# Side-chain replacements in a minibinder against an invasion associated locus B family protein

The target is an invasion associated locus B family protein from Alphaproteobacteria.

Target sequence: MSFAPTLRRAVPLALALALASGPTAAFYPAAAQGTVKANHGDWQLRCDTPPGAQSEQCALVQNVTAEDRPNVGLTAIVLKTADNKSRLMRVLAPLGVLLPAGLGLRIDNADVGRAGFVRCLPNGCVAEVVMDDELLGKLSKGKQATFIIFQTPEEGIGIPVSLNGFEPGFAALK

Starting binder sequence: DDYFDDFSDEELYDFFLEYYDEMLEIMRRYGEDDLAEALEDARDNGDPEAVRYVLDAFLDFQDEYFFNIFTQ

A model of the two together, with the target as the first chain:
Amino acid sequence: MSFAPTLRRAVPLALALALASGPTAAFYPAAAQGTVKANHGDWQLRCDTPPGAQSEQCALVQNVTAEDRPNVGLTAIVLKTADNKSRLMRVLAPLGVLLPAGLGLRIDNADVGRAGFVRCLPNGCVAEVVMDDELLGKLSKGKQATFIIFQTPEEGIGIPVSLNGFEPGFAALK
Amino acid sequence: DDYFDDFSDEELYDFFLEYYDEMLEIMRRYGEDDLAEALEDARDNGDPEAVRYVLDAFLDFQDEYFFNIFTQ
């Protein structure tokens, strides 16, 4: 059996298919949040084997809450695509955000830009960023990222995310 | 994933048939009924574009499953 390059269609996990025994009760059960393989400063390297996957997949994860708003928080999730062509950050922000305003980002008080929300799940709305080398450099050298969510057009809420451990955590990410 | 870019239509269809039952069982287990129907249709008609679509969609399911374990 031979392989030849063709046009790539999607960013897939590098998986050979295998039967996985998942729980029968629910998709995405709360108890199955992956295995913590390492801690890199304030970031965790967490891994899991998706259904039908032959190999483990890993992500670099941080969960944070606003200091003075305990019900306002987010999850930042960094992963590499299976083909290693893309580096993604997905951010789960709270429900009740102003979707057209998007998700703002500052790194060490410098504005970086905004990302749009792509969908809402029952537990939050997801923004996605394909990280180029410039953004990766800023994240690797920075001390703090601040994500900005908007509940009104006039006021953003800054949610700080530590970049302590980001560079070694990202380097350990498969 | 990278493997599918290199496959001829015949190689891709052989791979699809090898894993078809497993993918279908997974899709039905996880309530992906529209994708399960697309898998069945691709098997019945053998259209190379349909086969590529359903394989890519299954990989997208795996990616989304992986992401969503961190959003619980």
């Amino acid at each position: 059996m031979s392989f030849a390059p063709t046009l790539r269609r999607a960013v897939p996990l590098a998986l050979a298919l295998a039967l996985a025994s998942g729980p029968t009760a629910a998709f995405y059960p709360a108890a199955a949040q992956g295995t913590v393989k390492a801690n890199h400063g304030d970031w965790q390297l967490r891994c899991d084997t998706p259904p039908g996957a032959q190999s483990e997949q890993c992500a670099l994860v941080q969960n944070v809450t606003a200091e003075d708003r305990p019900n306002v928080g987010l999850t930042a999730i960094v992963l590499k695509t299976a083909d290693n062509k893309s580096r993604l950050m997905r951010v789960l922000a709270p429900l009740g955000v102003l979707l057209p305003a998007g998700l703002g980002l500052r790194i060490d008080n410098a504005d970086v830009g905004r990302a749009g929300f792509v969908r809402c799940l029952p537990n939050g709305c997801v923004a996605e960023v394909v990280m180029d080398d410039e953004l990766l450099g800023k994240l690797s050298k920075g001390k703090q990222a601040t994500f900005i969510i908007f509940q009104t057009p006039e006021e953003g809420i800054g949610i700080p995310v530590s970049l302590n451990g980001f560079e070694p955590g990202f380097a350990a990410l498969k | 994933d990278d493997y599918f870019d290199d496959f001829s239509d015949e190689e891709l269809y052989d791979f699809f048939l090898e894993y078809y039952d497993e993918m279908l069982e997974i899709m039905r287990r996880y309530g992906e009924d529209d994708l399960a129907e697309a898998l069945e249709d691709a098997r019945d008609n053998g259209d190379p574009e349909a086969v590529r679509y359903v394989l890519d969609a299954f990989l997208d399911f795996q990616d989304e499953y992986f992401f969503n374990i961190f959003t619980q």

All structures and binding outcomes here are computed predictions, not measurements.

Variant 1. Tyr30Arg + Gln72Ile is predicted to weaken binding greatly relative to the starting binder, which remains the working design. Binder Tyr30, in helix 1, originally rests against target Pro51, and the terminal Gln72 against target Gln33. The variant cannot be placed reliably, so its contacts are unknown. A flexible, charged arginine may cover proline less well than an aromatic ring, but either replacement could be responsible.

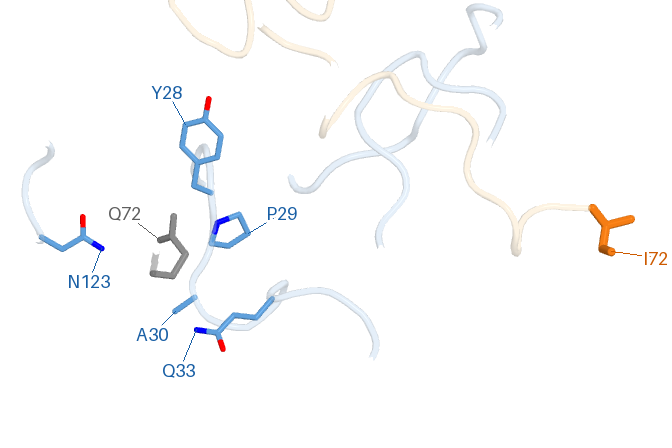
Gln72Ile overlaid on the earlier pose, with the old side chain in gray, the new in orange, and target residues including Gln33 and Asn123 in blue. These views use one predicted model apiece and draw its polar contacts as dashes; some don't hold up in repeat predictions, and the text doesn't count them.

Variant 2. Glu22Met + Phe66Trp + Ile69His also weakens predicted binding sharply. In helix 3, binder Phe66 lies against target Asp48, Pro50, Gln57, Cys58 and Ala59, and Ile69 against target Gln33 and Asp48. Glu22, in helix 1, only grazes target Gly52. No dependable pose emerges. Tryptophan may be too large for the phenylalanine site, although it is not tested alone.

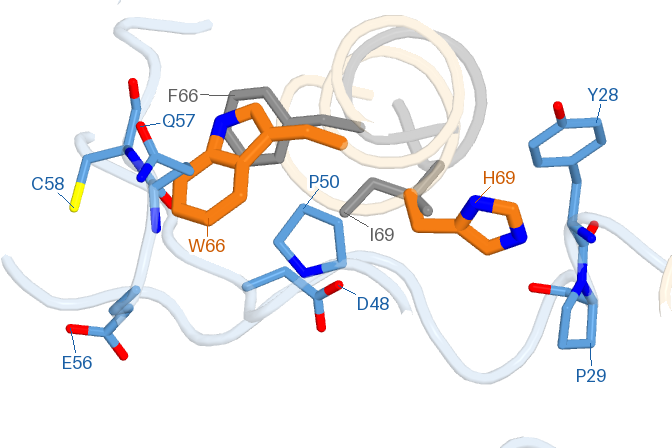
Phe66Trp + Ile69His overlaid on the earlier pose, with target Asp48, Pro50, Gln57 and Cys58.

Variant 3. Asp1Val + Tyr65Ile + Ile69Thr is predicted to weaken binding. Binder Asp1 has no stable partner, whereas Tyr65, in helix 3, meets target Tyr28, Pro50 and Pro51. The variant's position is uncertain. Removing that ring while making binder residue 69 smaller and more polar plausibly reduces the nonpolar surface available to the target.

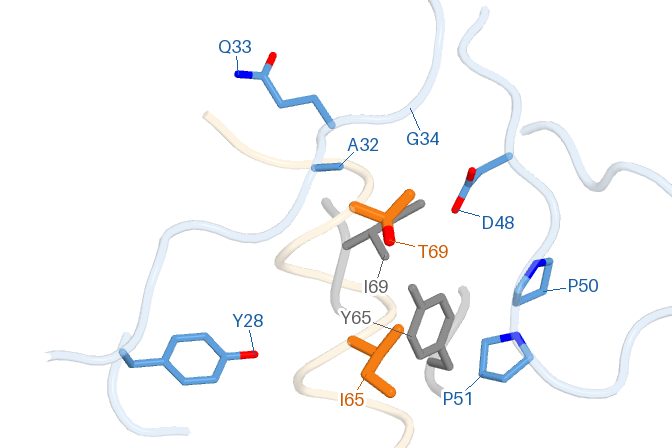
Tyr65Ile + Ile69Thr with target Tyr28, Gln33, Asp48, Pro50 and Pro51.

Variant 4. Tyr65Trp alone is predicted to weaken binding. The binder side chain facing target Tyr28, Pro50 and Pro51 stays aromatic but grows and loses its hydroxyl. Without a reliable pose, the contacts cannot explain why the starting binder tolerates this poorly.

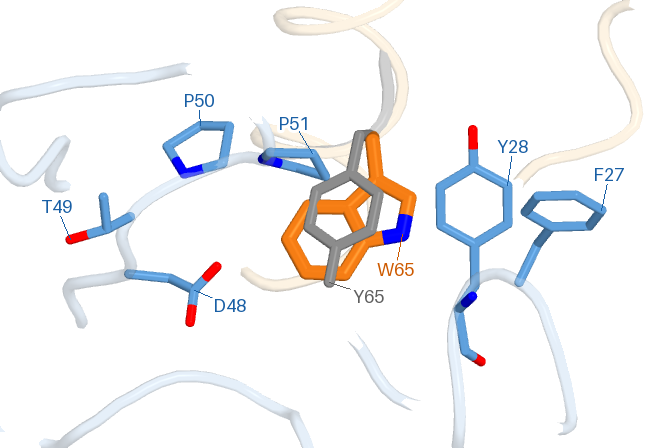
Tyr65Trp overlaid on the earlier pose, beside target Tyr28, Asp48, Pro50 and Pro51.

Variant 5. With Tyr30Met, predicted binding weakens greatly. The binder loses the ring that lay against target Pro51, and its placement becomes uncertain. Because methionine is nonpolar, this isolated replacement suggests that hydrophobicity is not enough here and that the flat tyrosine ring matters.

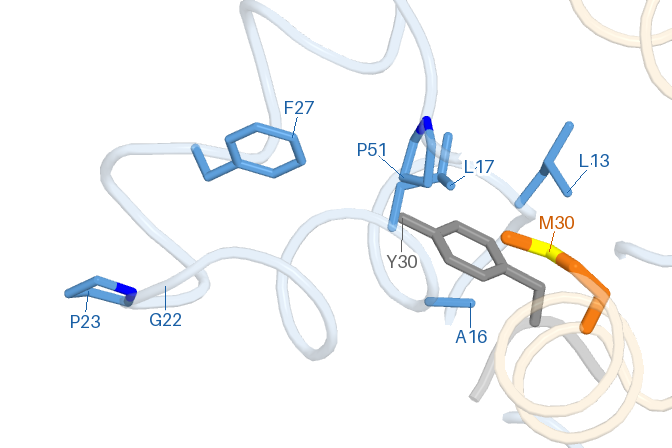
Tyr30Met with target Leu17, Phe27 and Pro51.

Variant 6. Phe4His + Tyr19Met + Tyr30Ile is predicted to weaken binding severely. Of the original binder residues, only Tyr30 contacts the target consistently, at Pro51. The new contacts are unresolved. The result fits a preference for tyrosine at position 30, although the other replacements could affect the binder's fold.

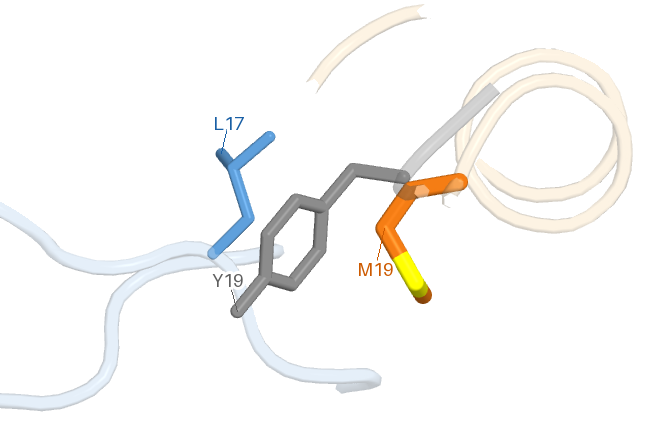
Tyr19Met overlaid on the earlier pose, with target Leu17.

Variant 7. Phe58Tyr + Tyr65Phe brings a large predicted weakening. Within helix 3, it adds a hydroxyl to a ring that only brushes target Pro51 and removes one from the ring against target Tyr28, Pro50 and Pro51. Both changes are chemically conservative, and there is no trustworthy pose to explain the loss.

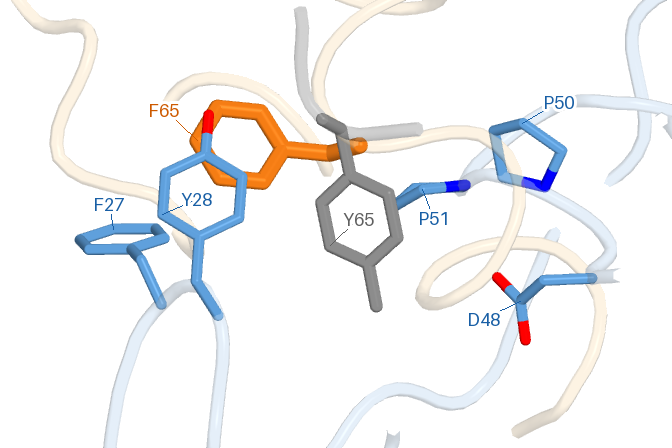
Tyr65Phe overlaid on the earlier pose, near target Tyr28, Pro50 and Pro51.

Variant 8. Glu22Val + Phe70Ile is predicted to weaken binding greatly. Binder Phe70, near the end of helix 3, sits on target Arg46, Ala59, Val61 and Ile77, a largely nonpolar strand surface. Isoleucine may cover less of it, but the variant's placement is unreliable and the loss of binder Glu22 could also contribute.

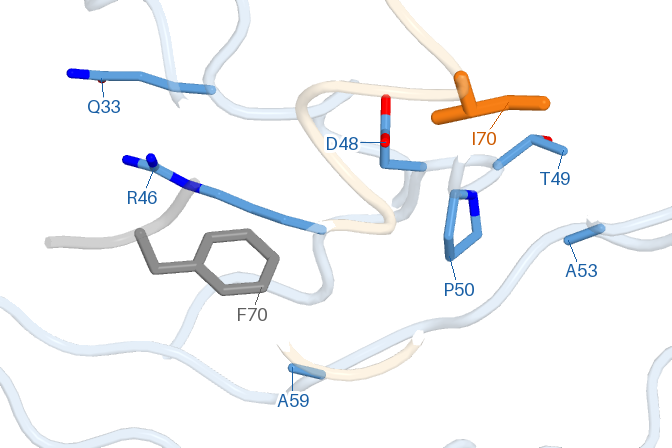
Phe70Ile overlaid on the earlier pose, with target Gln33, Arg46, Asp48 and Ala59.

Variant 9. For Phe7Ile + Phe70Tyr, predicted binding is much weaker, and the starting binder remains the working design. Binder Phe7, in a loop, originally touches target Phe3. Tyrosine at binder position 70 could bring a poorly satisfied hydroxyl toward target Val61 and Ile77, though no dependable pose confirms this or separates the replacements.

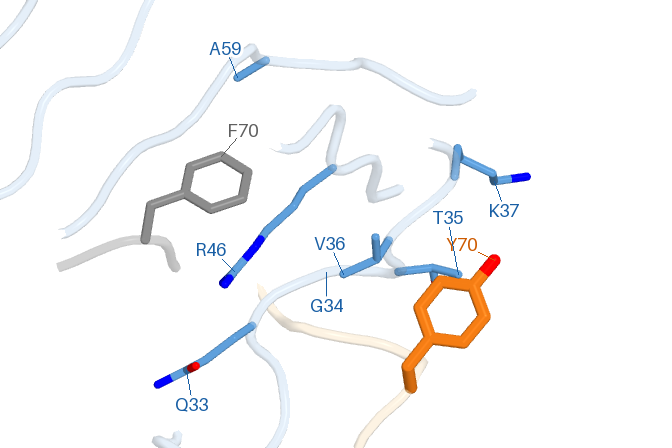
Phe70Tyr overlaid on the earlier pose, with target Gln33, Gly34, Arg46 and Ala59.

Variant 10. Phe61Trp + Asp63Gln is predicted to strengthen binding and becomes the working design. In helix 3, Trp61 keeps the contact with target Pro51 using a broader ring. Binder Asp63 scarcely reached target Arg90, whereas Gln63, whose amide can donate hydrogen bonds, bonds to the backbone of target Ala82. The binder shifts, bringing its Tyr3 against target Asp83 and its Phe4 against target Pro12, while its Asp1 approaches the like-charged Asp83. Either replacement may supply the gain.

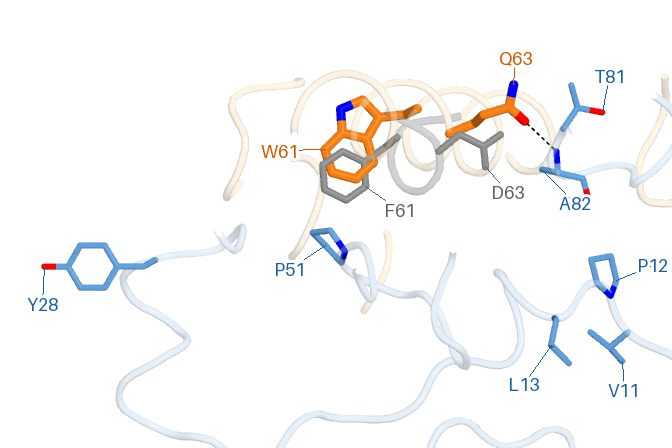
Phe61Trp + Asp63Gln with target Pro51, Thr81 and Ala82.

Variant 11. Glu22Val is predicted to weaken binding and is discarded. In the working design, binder Glu22 lies against target Leu17, while the shorter valine finds no lasting partner. Lost reach, or valine's poorer fit to a helix, may outweigh the separation of binder Asp1 from target Asp83 in the shifted pose.

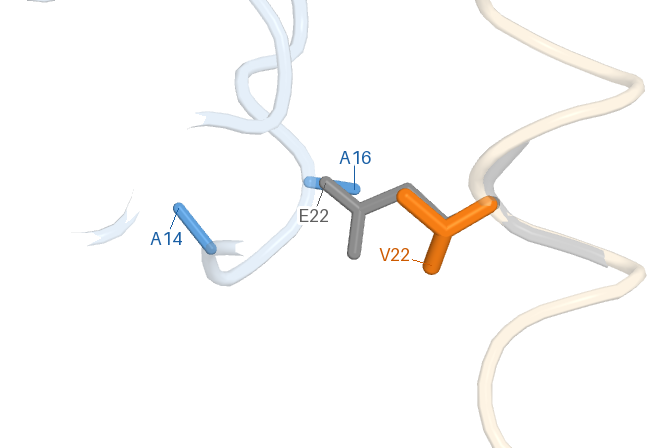
Glu22Val with target Ala14 and Ala16, the earlier binder overlaid on the new pose.

Variant 12. Tyr65Trp is now predicted to strengthen binding and is kept. Binder Tyr65 touched target Pro50 and Pro51, and the larger indole extends that coverage to Asp48 and Thr49. Binder Gln62 also regains a contact with target Pro50. The same replacement was unfavorable in variant 4, so its benefit depends on Phe61Trp + Asp63Gln, perhaps because the altered pose makes room for it.

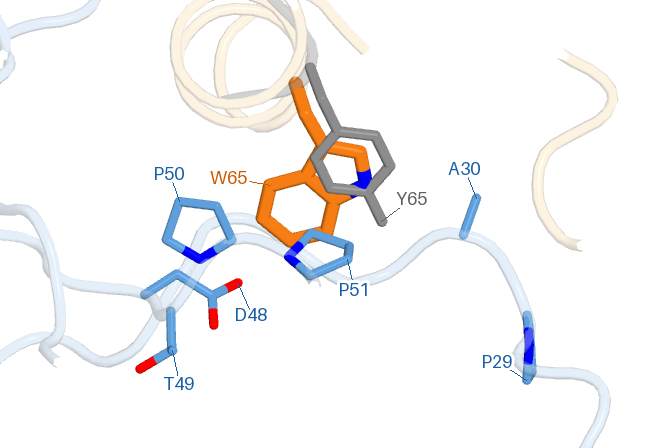
Tyr65Trp with target Asp48, Thr49, Pro50 and Pro51.

Variant 13. Asp34Arg + Phe70Ile strengthens predicted binding and is carried forward. Binder position 34, in helix 2, has no persistent target contact before or after. Ile70 only skims the strand surface that Phe70 covered, along with target Ala32 and Gln33. As the binder moves, its Phe4 leaves target Pro12 and its Thr71 leaves target Leu121. These contacts do not explain the gain.

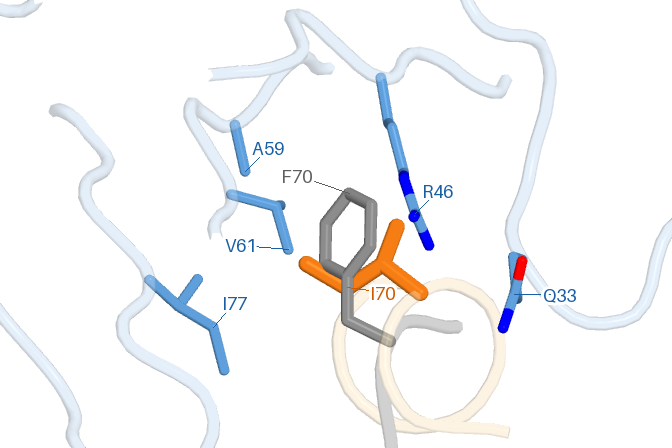
Phe70Ile with target Gln33, Arg46, Ala59, Val61 and Ile77.

Variant 14. Glu64His is predicted to weaken binding greatly and is not kept. Binder Glu64, in helix 3, forms a salt bridge with target Arg119. Histidine, largely uncharged, holds no stable contact, and the displaced binder also loses the hydrogen bond from its Thr71 backbone to target Asn123. The charge pair therefore appears to help anchor the helix.

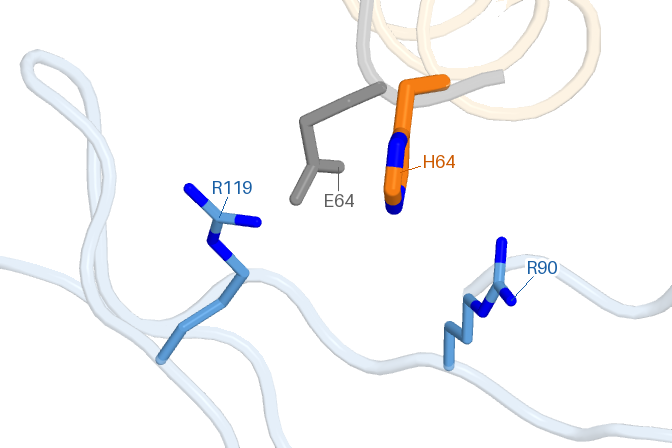
Glu64His with target Arg90 and Arg119.

Variant 15. With Ile26Tyr + Leu59Trp, predicted binding weakens sharply, leaving the working design unchanged. Binder Ile26, in helix 1, touches target Pro51, and tyrosine reaches Gly52 as well. Binder Trp59 meets target Pro12 and Ala82, where leucine had no regular partner. The binder's Phe67 and Ile70 gain contacts with target Leu121 and Arg46, respectively, but its Phe66 leaves target Cys47 and its Thr71 loses the bond to target Asn123. The added bulk may push the binder away from more valuable interactions.

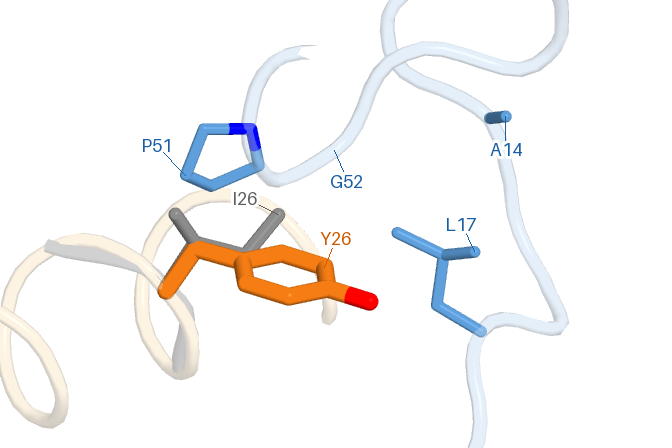
Ile26Tyr with target Pro51 and Gly52, the earlier binder overlaid on the new pose.

Variant 16. Phe4Tyr + Ile26Val + Ile69Ala is predicted to strengthen binding and becomes the working design. Binder residue 4 remains without a steady partner, and Val26 still meets target Pro51. Ala69 gives up isoleucine's packing against target Gln33 and Asp48 and its backbone hydrogen bond with Gln33, leaving only glancing contacts. In the new pose, binder Tyr19 hydrogen-bonds to the backbone of target Gly52, binder Glu22 rests on that glycine, and binder Leu59 reaches target Ala82. Smaller side chains may permit this reseating, though no replacement is isolated.

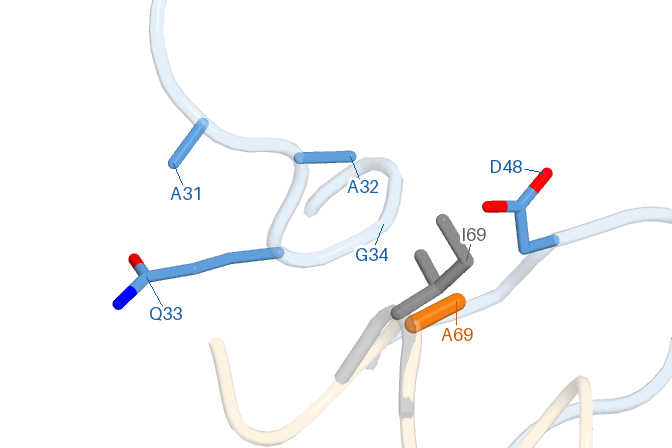
Ile69Ala with target Ala32, Gln33, Gly34 and Asp48.

Variant 17. Leu39Ile + Asn45Thr + Glu64Asp leaves predicted binding essentially unchanged and is not adopted. Neither helix 2 position, 39 or 45, engages the target consistently. Binder Glu64 now pairs with target Arg90 and Arg119, while the shorter aspartate keeps only Arg119. The shifted binder loses its Gln63 bond to target Ala82. Possible compensation comes from its Asp6 pairing with target Lys85, its Phe67 touching target Leu121, and its Ala69 forming a backbone hydrogen bond with target Gly34.

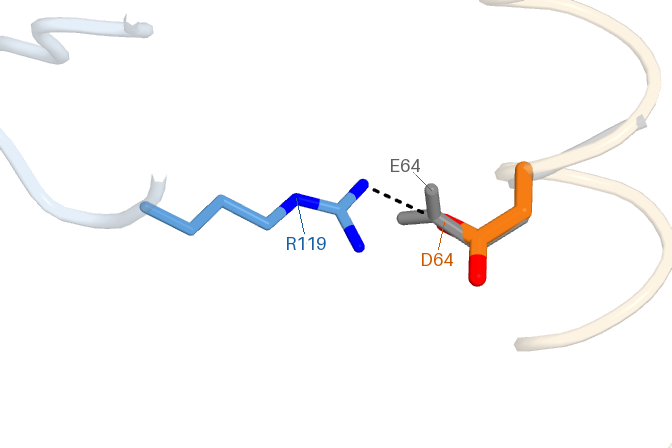
Glu64Asp with target Arg119, the earlier binder overlaid on the new pose.

Variant 18. Tyr3Phe + Glu64Tyr is predicted to weaken binding and is discarded. Binder Tyr3 lies on target Ala82 and Asp83, whereas phenylalanine merely brushes Asp83. Binder Tyr64 hydrogen-bonds to target Arg119 and lies against it and Leu121, but cannot form salt bridges. The binder moves, bonding its Gln62 to the target Gly52 backbone and setting its Phe67 against target Leu92 and Leu121. Its Tyr19 loses the bond to Gly52, while its Leu59 contact and Gln63 bond with target Ala82 disappear. The new packing apparently cannot offset these losses.

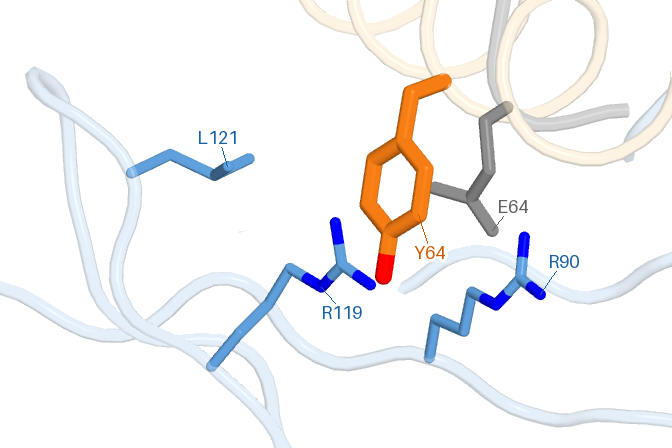
Glu64Tyr with target Arg90, Arg119 and Leu121.

Variant 16 is the best design overall and is predicted to bind far more strongly than the start, with a confidently modelled interface. It carries Phe4Tyr + Ile26Val + Asp34Arg + Phe61Trp + Asp63Gln + Tyr65Trp + Ile69Ala + Phe70Ile.

Final binder sequence: DDYYDDFSDEELYDFFLEYYDEMLEVMRRYGEDRLAEALEDARDNGDPEAVRYVLDAFLDWQQEWFFNAITQ

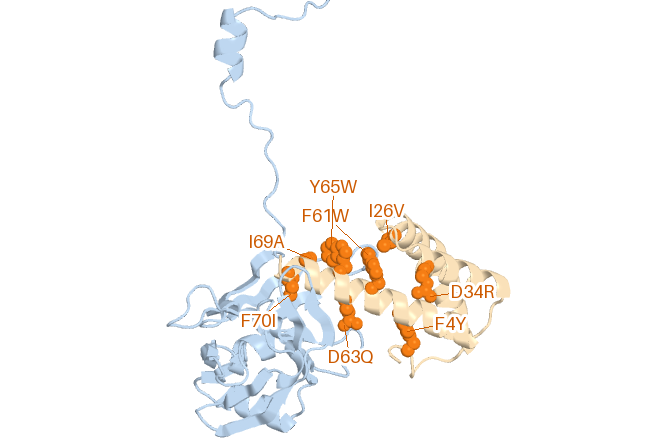
The final complex, with the target in pale blue, the binder in pale orange, and side chains that differ from the start as orange spheres.

The predictions favor a binder that surrounds the target's Pro50 and Pro51 loop with rings: Tyr30, Trp61 and Trp65, supported by Val26 and Gln62. Trp65 is favored only once Trp61 and Gln63 are present. Binder Phe66 covers the target strands around Cys47 and Ala59, and Phe67, never replaced, covers target Ile77, Arg90 and Val126.

Among polar contacts, the predictions favor an acidic residue at binder position 64 facing target Arg119. The preferred pose also hydrogen-bonds binder Gln63 and Tyr19 to the target backbone at Ala82 and Gly52, respectively, and the binder Thr71 backbone to target Asn123. Binder positions 69 and 70 accept smaller nonpolar residues in the combinations retained.

The predictions argue against removing the binder's ring at position 30 or its charge at 64, placing valine at 22, or enlarging 26 and 59 together. Added contacts do not assure stronger predicted binding when established ones are displaced.